# Mutations in a minibinder against bacterial thioredoxin

Target, bacterial thioredoxin: MSQTRTTGALHVTTADFDRTVLSAGTPALVDFHADWCGPCRRQGPLVDELASELWGTAVVAKLDVDENPEIAARYGVFSIPTLLVFKDGVEVERFVGLTPKSRLAAALSSRAAA

Starting minibinder: NLPEEIIERMEERIEEIRELARNYRGNRRDFRRIWKEFQNETRFFFRLLFALIDDDDDDDRKAIKKARKEYREVTEAFEEKLDALKDD

Here is the predicted structure of the unmutated complex.
Amino acid sequence: MSQTRTTGALHVTTADFDRTVLSAGTPALVDFHADWCGPCRRQGPLVDELASELWGTAVVAKLDVDENPEIAARYGVFSIPTLLVFKDGVEVERFVGLTPKSRLAAALSSRAAA
Amino acid sequence: NLPEEIIERMEERIEEIRELARNYRGNRRDFRRIWKEFQNETRFFFRLLFALIDDDDDDDRKAIKKARKEYREVTEAFEEKLDALKDD
């Protein structure tokens, strides 16, 4: 039995951010994180669950701020975790700090109906 | 302005860490973990500042230099505390 889909959030970098997130054609969520961030270790699994649940209807991604400071700077992210929601290439919502999955799901669902 | 906000956050974190080091009564292993998290957070702040401050603004350079000095001072205090703590 072969697995037809990988679970979990995408991992985006500076090189593919615009293509993957800004040009997604669906709503997109990006979890800004780092390995040293305690609350990020709790946020990450929730984001992975969300990615699996919304596969095909929203882009759910993570970005490591240590590896991609340029994107963090572009969006003014200096506290982590921070989760940004994009629609049509524009930031439309921002969550600073550990955020419940239900809140993130609602933000993405409210923007999928267009 | 965003660089000022980042510097203010760094100064808040440095003071929080200074107070934590002064009052800490746990074991060395947990203290070292807190220190590693702070070091990495500080590295992130500097990378972010350098990505945003790419010009010859003297005020920004002075603020960064001051923040580096404060970071060095708290690092020394933290390392002295770490050496004084007992292993788990």

All structures and binding outcomes described here were computed, and none was measured.

## Asn40 to Lys

Mutating binder Asn40 to Lys, in helix 2, was computed to be favorable. The starting design could not be placed reliably on the target, whereas in this variant Lys40 formed a salt bridge with target Asp35 and lay against target Trp36. Lysine plausibly suited the spot because it offers both a positive tip for the acid and a hydrocarbon stem for the ring. This variant became the template, the design on which further mutations were made.

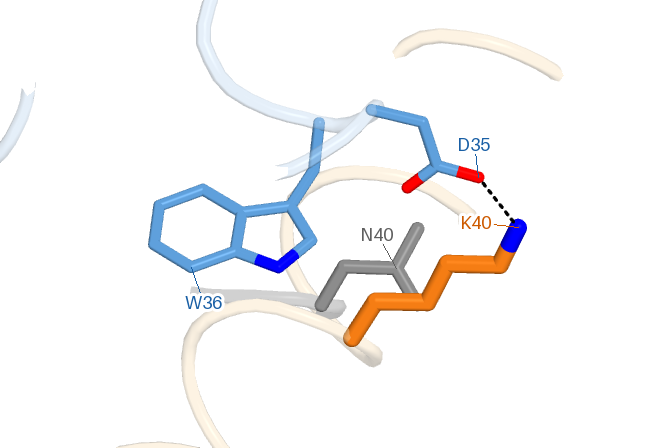
Binder Asn40 to Lys beside target Asp35 and Trp36, with the old side chain gray, the new one orange and target residues blue. Only one of the repeated predictions is pictured each time, with dashes for its possible hydrogen bonds; the text counts only contacts that most of the models share.

## Ile14 to Met and Glu37 to Ala

Together, binder Ile14 to Met and Glu37 to Ala were computed to be neutral. Position 14, in helix 1, had no consistent contact with the target in either form. In helix 2, Glu37 had rested on target Trp36 and paired with target Arg41, while alanine only grazed Trp36. The salt bridge therefore seemed dispensable. The template was unchanged.

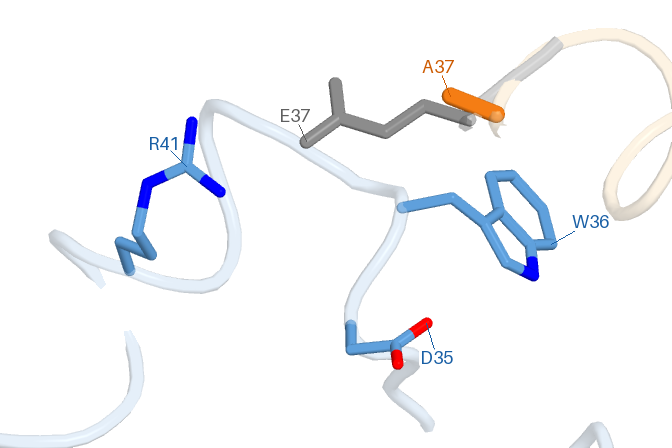
Binder Glu37 to Ala, with target Asp35, Trp36 and Arg41.

## Glu41 to Gln

The single mutation of binder Glu41 to Gln was computed to be strongly unfavorable. Glu41, in helix 2, had leaned on target Trp36, and the variant had no reliable placement. Glutamine is nearly the same size but uncharged, which suggests that the charge mattered, although no salt bridge with the target was seen to explain this.

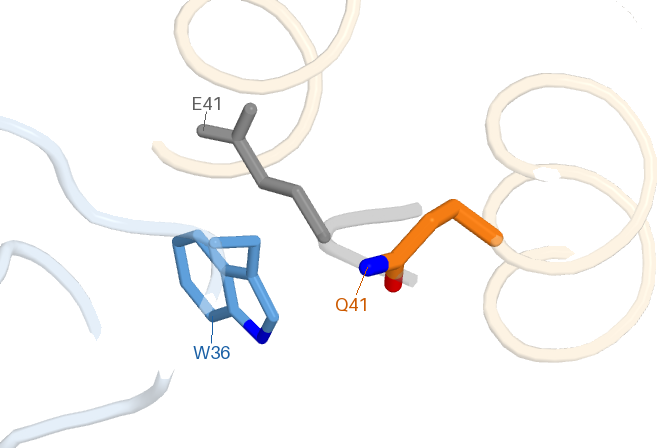
Binder Glu41 to Gln near target Trp36, with the variant overlaid on the template's pose.

## Ile6 to Lys and Glu41 to Asp

A variant combining binder Ile6 to Lys with Glu41 to Asp was computed to be highly unfavorable. In the template, Ile6 of helix 1 touched target Phe78 and Glu41 touched target Trp36; after mutation the binding mode was uncertain. Lysine brought a charge to a nonpolar contact, and aspartate kept its charge but had less reach. Either could have been responsible.

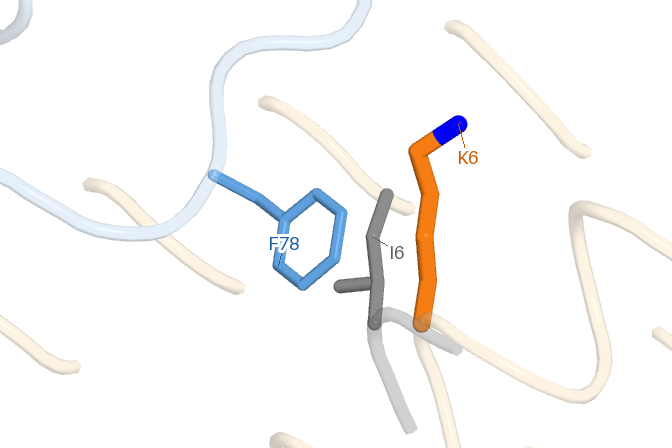
Binder Ile6 to Lys near target Phe78, with the variant overlaid on the template's pose.

## Glu37 to Ala and Phe45 to His

Pairing binder Glu37 to Ala with Phe45 to His, both in helix 2, was computed to be strongly favorable. Ala37 gave up the salt bridge to target Arg41 but stayed against target Trp36. Phe45 had only brushed target Phe78, whereas His45 sat against it and hydrogen bonded to its backbone, which a phenylalanine side chain cannot do in the same way.

Since Ala37 had appeared in a neutral variant, histidine was the likelier source of the gain, though it was not tested alone. Both mutations entered the template.

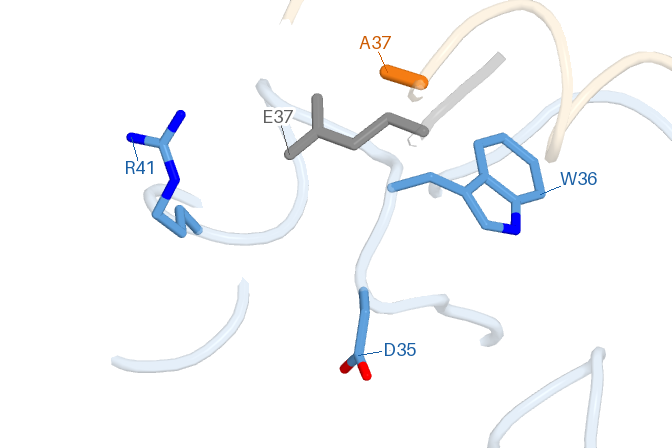
Binder Glu37 to Ala, shown with target Asp35, Trp36 and Arg41.

## Glu5 to Val and Phe44 to Tyr

Binder Glu5 to Val with Phe44 to Tyr was computed to be very unfavorable. Glu5, in helix 1, had bordered target Phe78, and Phe44, in helix 2, had nestled among target Trp36, Val65, Ala72 and Phe78. The variant found no dependable position. Burying a tyrosine hydroxyl in those nonpolar surroundings may have been costly, but its effect could not be separated from that of Val5.

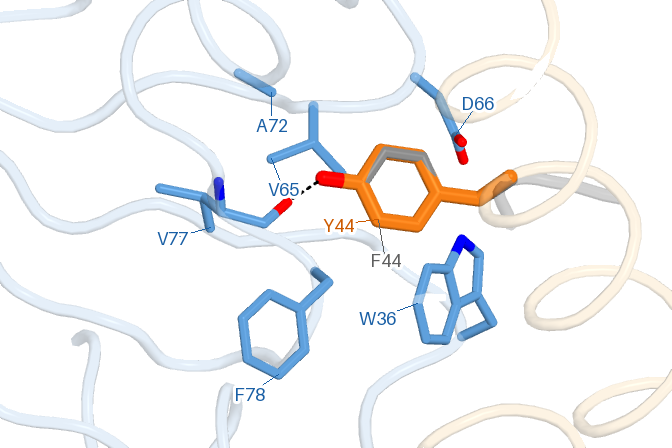
Binder Phe44 to Tyr among target Trp36, Val65, Asp66, Ala72, Val77 and Phe78.

## Leu2 to Met, Ala37 to Leu and Glu41 to Asp

The binder mutations Leu2 to Met, Ala37 to Leu and Glu41 to Asp were computed to be strongly unfavorable as a set. Leu2, early in helix 1, had contacted target Gly76 and Phe78, while Ala37 and Glu41 both met target Trp36. No trustworthy arrangement emerged for the variant. Asp41 had also featured in an earlier loss, making it a suspect without clearing the other two.

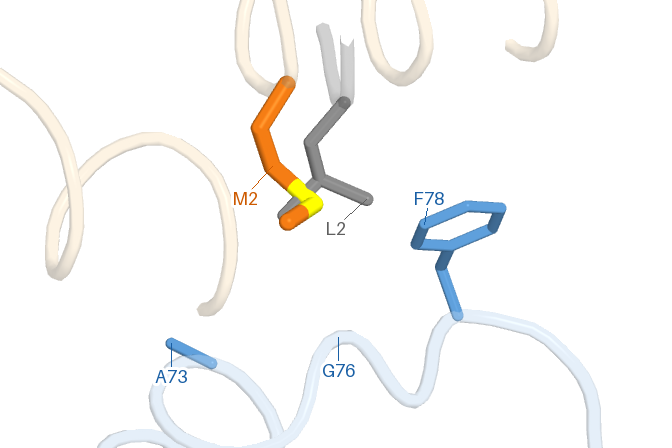
Binder Leu2 to Met near target Ala73, Gly76 and Phe78.

## Arg9 to His and Phe44 to Trp

Changing binder Arg9 to His and Phe44 to Trp was computed to be favorable. His9, in helix 1, lay against target Phe78 as arginine had. Trp44 kept contact with target Trp36, Val65 and Phe78, left Ala72, and reached Val77, Ser79 and Ile80, consistent with its larger ring. Nearby, binder Arg47 moved from target Pro69 into a salt bridge with target Asp66. The gain could not be assigned to either mutation, and both were carried forward.

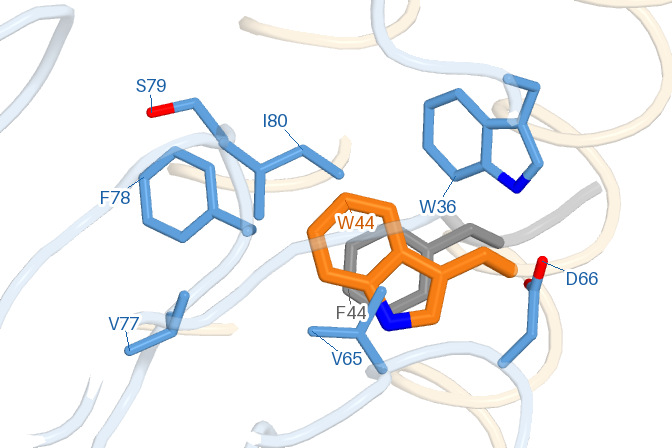
Binder Phe44 to Trp among target Trp36, Val65, Asp66, Val77, Phe78, Ser79 and Ile80.

## Ile6 to Trp, Glu41 to Pro and Arg47 to Gln

With binder Ile6 to Trp, Glu41 to Pro and Arg47 to Gln, the result was computed to be highly unfavorable. Ile6 had touched target Phe78, Glu41 had touched target Trp36, and Arg47 had held target Asp66 through a salt bridge and a backbone hydrogen bond. The variant could not be positioned with confidence. Proline may have disrupted helix 2, tryptophan may have crowded Phe78, and glutamine lacked the charge to pair with Asp66.

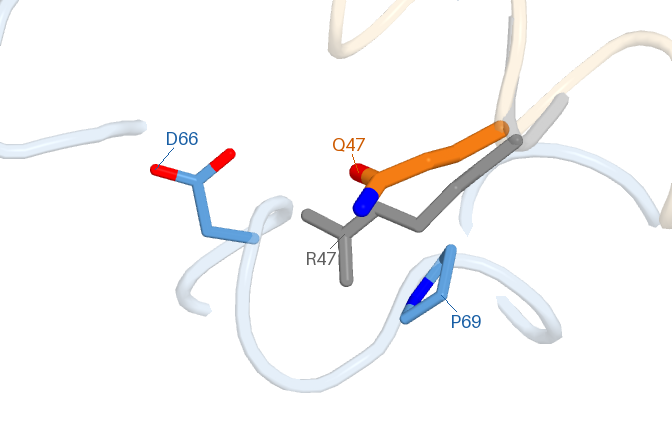
Binder Arg47 to Gln beside target Asp66 and Pro69.

## Lys40 to Arg, Glu41 to Arg and Arg47 to Tyr

Three mutations in binder helix 2, Lys40 to Arg, Glu41 to Arg and Arg47 to Tyr, were computed to be strongly unfavorable. Both new arginines still lay against target Trp36, and Arg40 gained a salt bridge to target Asp66. Tyr47 rested on target Pro69, without the bonds Arg47 had made to Asp66. The charge reversal at position 41 was one possible cause, and the new salt bridge did not rescue the variant.

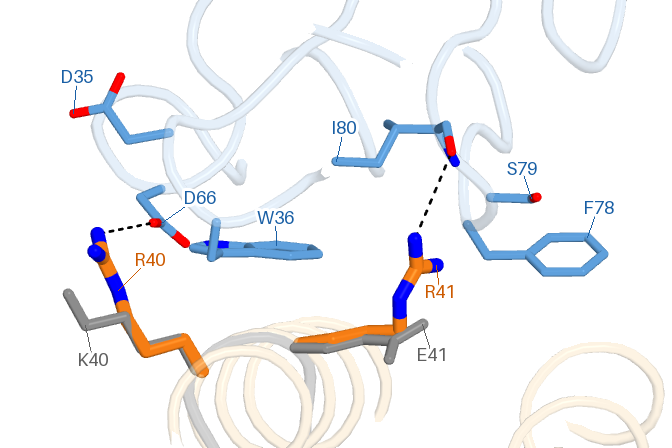
Binder Lys40 to Arg and Glu41 to Arg, with target Asp35, Trp36, Asp66, Phe78, Ser79 and Ile80.

## Glu41 to Thr

On its own, binder Glu41 to Thr was computed to be very unfavorable. Replacing the glutamate that lay along target Trp36 left no well-defined complex. Threonine is shorter, uncharged and less suited to a helix. Taken with the glutamine and aspartate variants, this suggested that the position needed glutamate's charge and perhaps its length.

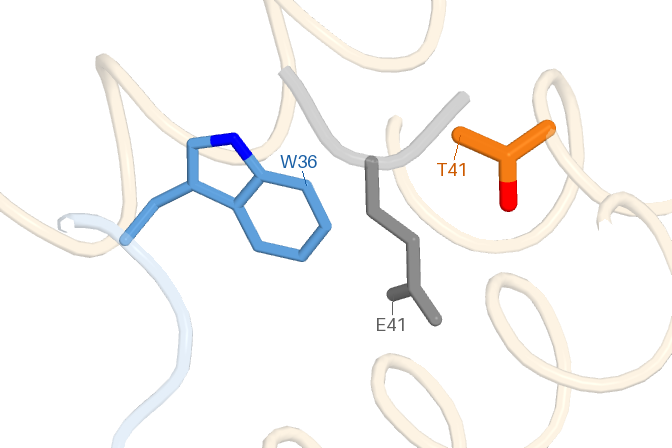
Binder Glu41 to Thr near target Trp36, with the variant overlaid on the template's pose.

## Arg47 to Lys

Mutation of binder Arg47 to Lys was computed to be strongly unfavorable. Arginine had engaged both the side chain and the backbone of target Asp66, but lysine made no lasting contact. The binder shifted, and its His45 stopped packing against target Phe78. Positive charge alone was apparently insufficient, perhaps because lysine lacks arginine's reach and broad hydrogen-bonding end group.

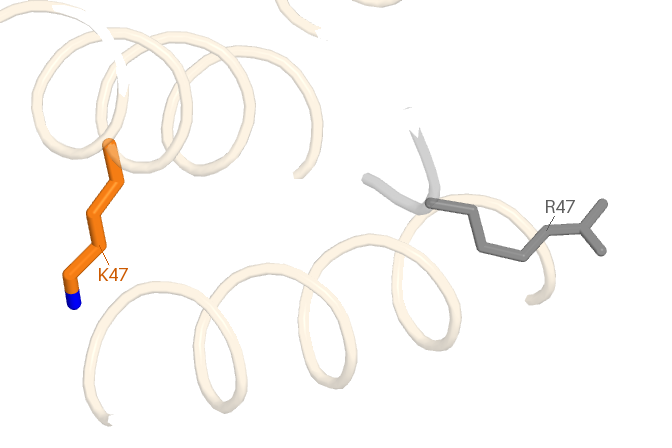
Binder Arg47 to Lys, with the template overlaid on the variant's pose and no target residue near enough to draw.

## Ile6 to Phe and Leu52 to Asp

The combination of binder Ile6 to Phe and Leu52 to Asp was computed to be highly unfavorable. Phe6 still met target Phe78, but Asp52, in helix 2, only skimmed target Ala73, where leucine had sat snugly. Binder Leu2 also lost target Gly76 and Phe78, and binder His45 lost its packing with Phe78. A charge beside a nonpolar residue, or a bulkier ring displacing its neighbors, could account for the loss.

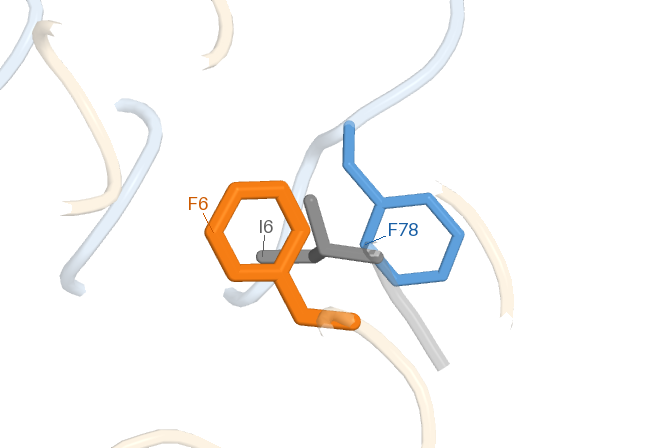
Binder Ile6 to Phe beside target Phe78.

## Glu16 to Asp and Trp44 to Phe

Binder Glu16 to Asp, together with the reversion of Trp44 to Phe, was computed to be neither favorable nor unfavorable. Position 16, in helix 1, stayed out of the interface. Phe44 regained target Ala72 and gave up target Val77, Ser79 and Ile80, while binder Arg47 traded its salt bridge with target Asp66 for contact with target Pro69. Either ring thus seemed acceptable, hinting that His9 had contributed to the earlier gain. The template kept Glu16 and Trp44.

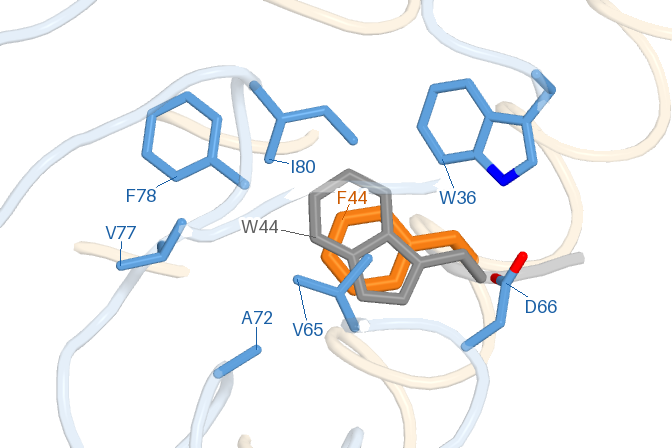
Binder Trp44 to Phe among target Trp36, Val65, Asp66, Ala72, Val77, Phe78 and Ile80.

## Glu12 to Ser, Ala51 to Leu and Glu73 to Lys

A variant carrying binder Glu12 to Ser, Ala51 to Leu and Glu73 to Lys was computed to be favorable. In helix 2, Ala51 had scarcely reached target Ala73, whereas leucine spanned Pro69, Glu70 and Ala73 on the target's helix. Binder Arg47 lost its salt bridge to target Asp66 and settled against Pro69.

Binder positions 12 and 73, in helices 1 and 3, made no consistent target contact before or after. Leucine's added packing was the most visible explanation, although the other mutations made the binder more positive and may have contributed. All three joined the template.

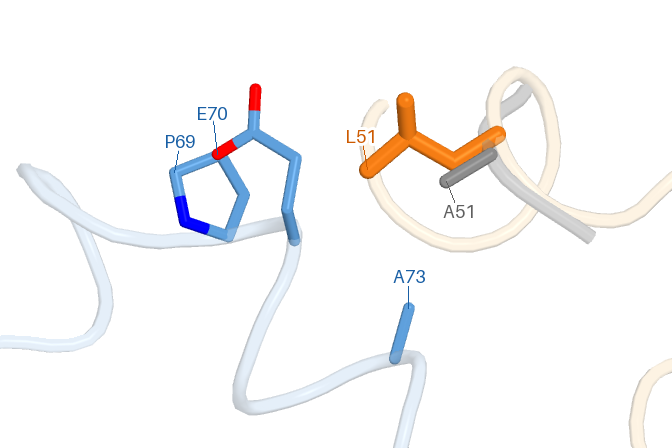
Binder Ala51 to Leu beside target Pro69, Glu70 and Ala73.

## Ile14 to Met, Leu20 to Ile and Asp88 to Asn

Introducing binder Ile14 to Met, Leu20 to Ile and Asp88 to Asn was computed to be strongly unfavorable. The first two sat in helix 1 and the third at the chain's end. None had engaged the target consistently, yet the variant's placement became unreliable. The contacts did not explain this, though altered packing within the binder was a possibility.

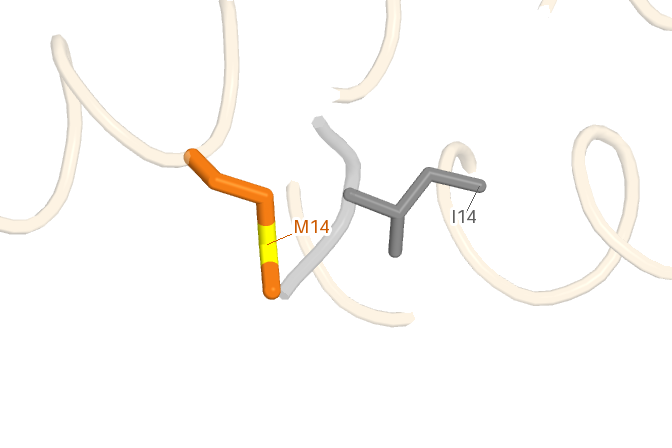
Binder Ile14 to Met, with the variant overlaid on the template's pose and no target residue near enough to draw.

## Ile6 to Trp, Glu41 to Leu and Leu48 to Thr

Taken together, binder Ile6 to Trp, Glu41 to Leu and Leu48 to Thr were computed to be very unfavorable. Ile6 had adjoined target Phe78 and Glu41 target Trp36, while Leu48, in helix 2, had bridged target Pro69, Ala72, Ala73 and Phe78. The variant had no clear binding mode. A small, polar threonine would probably cover that patch poorly, but the other mutations had both appeared in unfavorable variants before.

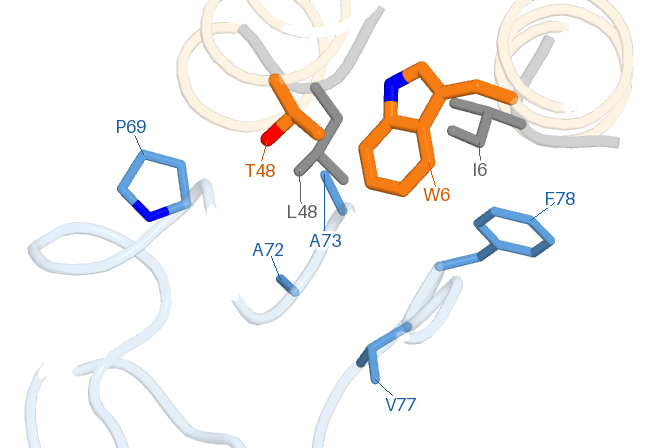
Binder Leu48 to Thr and Ile6 to Trp, with target Pro69, Ala72, Ala73, Val77 and Phe78.

## The resulting design

The best design carried Arg9 to His, Glu12 to Ser, Glu37 to Ala, Asn40 to Lys, Phe44 to Trp, Phe45 to His, Ala51 to Leu and Glu73 to Lys. It was computed to be far more favorable than the start, and its interface was predicted with confidence.

Final minibinder: NLPEEIIEHMESRIEEIRELARNYRGNRRDFRRIWKAFQKETRWHFRLLFLLIDDDDDDDRKAIKKARKEYRKVTEAFEEKLDALKDD

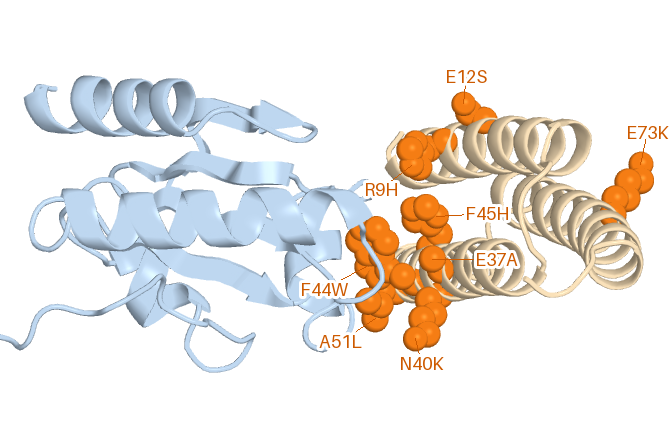
The whole final complex, with the target pale blue, the binder pale orange and side chains that differ from the start as orange spheres.

## What the predictions favored against thioredoxin

The predictions favored a binder that surrounded target Trp36 and Phe78 and covered the neighboring helix. Against Trp36, the binder placed a small Ala37, a long, positive Lys40 and an acidic Glu41. A large aromatic at binder position 44, tryptophan or phenylalanine, touched both target rings. Around Phe78 sat binder Leu2, Glu5, Ile6 and His9, along with His45, whose polar ring bonded to the target backbone. Leucines at binder positions 48, 51 and 52 supplied nonpolar cover from target Pro69 to Ala73. Arginine was preferred to lysine at binder position 47, although the final interface rested mainly on packing and retained no salt bridge.

The clearest changes to avoid were replacing binder Glu41, which was predicted to be costly in every variant that did so, and putting lysine at position 47. With less certainty, because they came with other mutations, the predictions also disfavored charged or bulky residues at binder position 6, tyrosine at 44, and polar residues at 48 and 52. Even conservative mutations away from the interface could not be assumed harmless.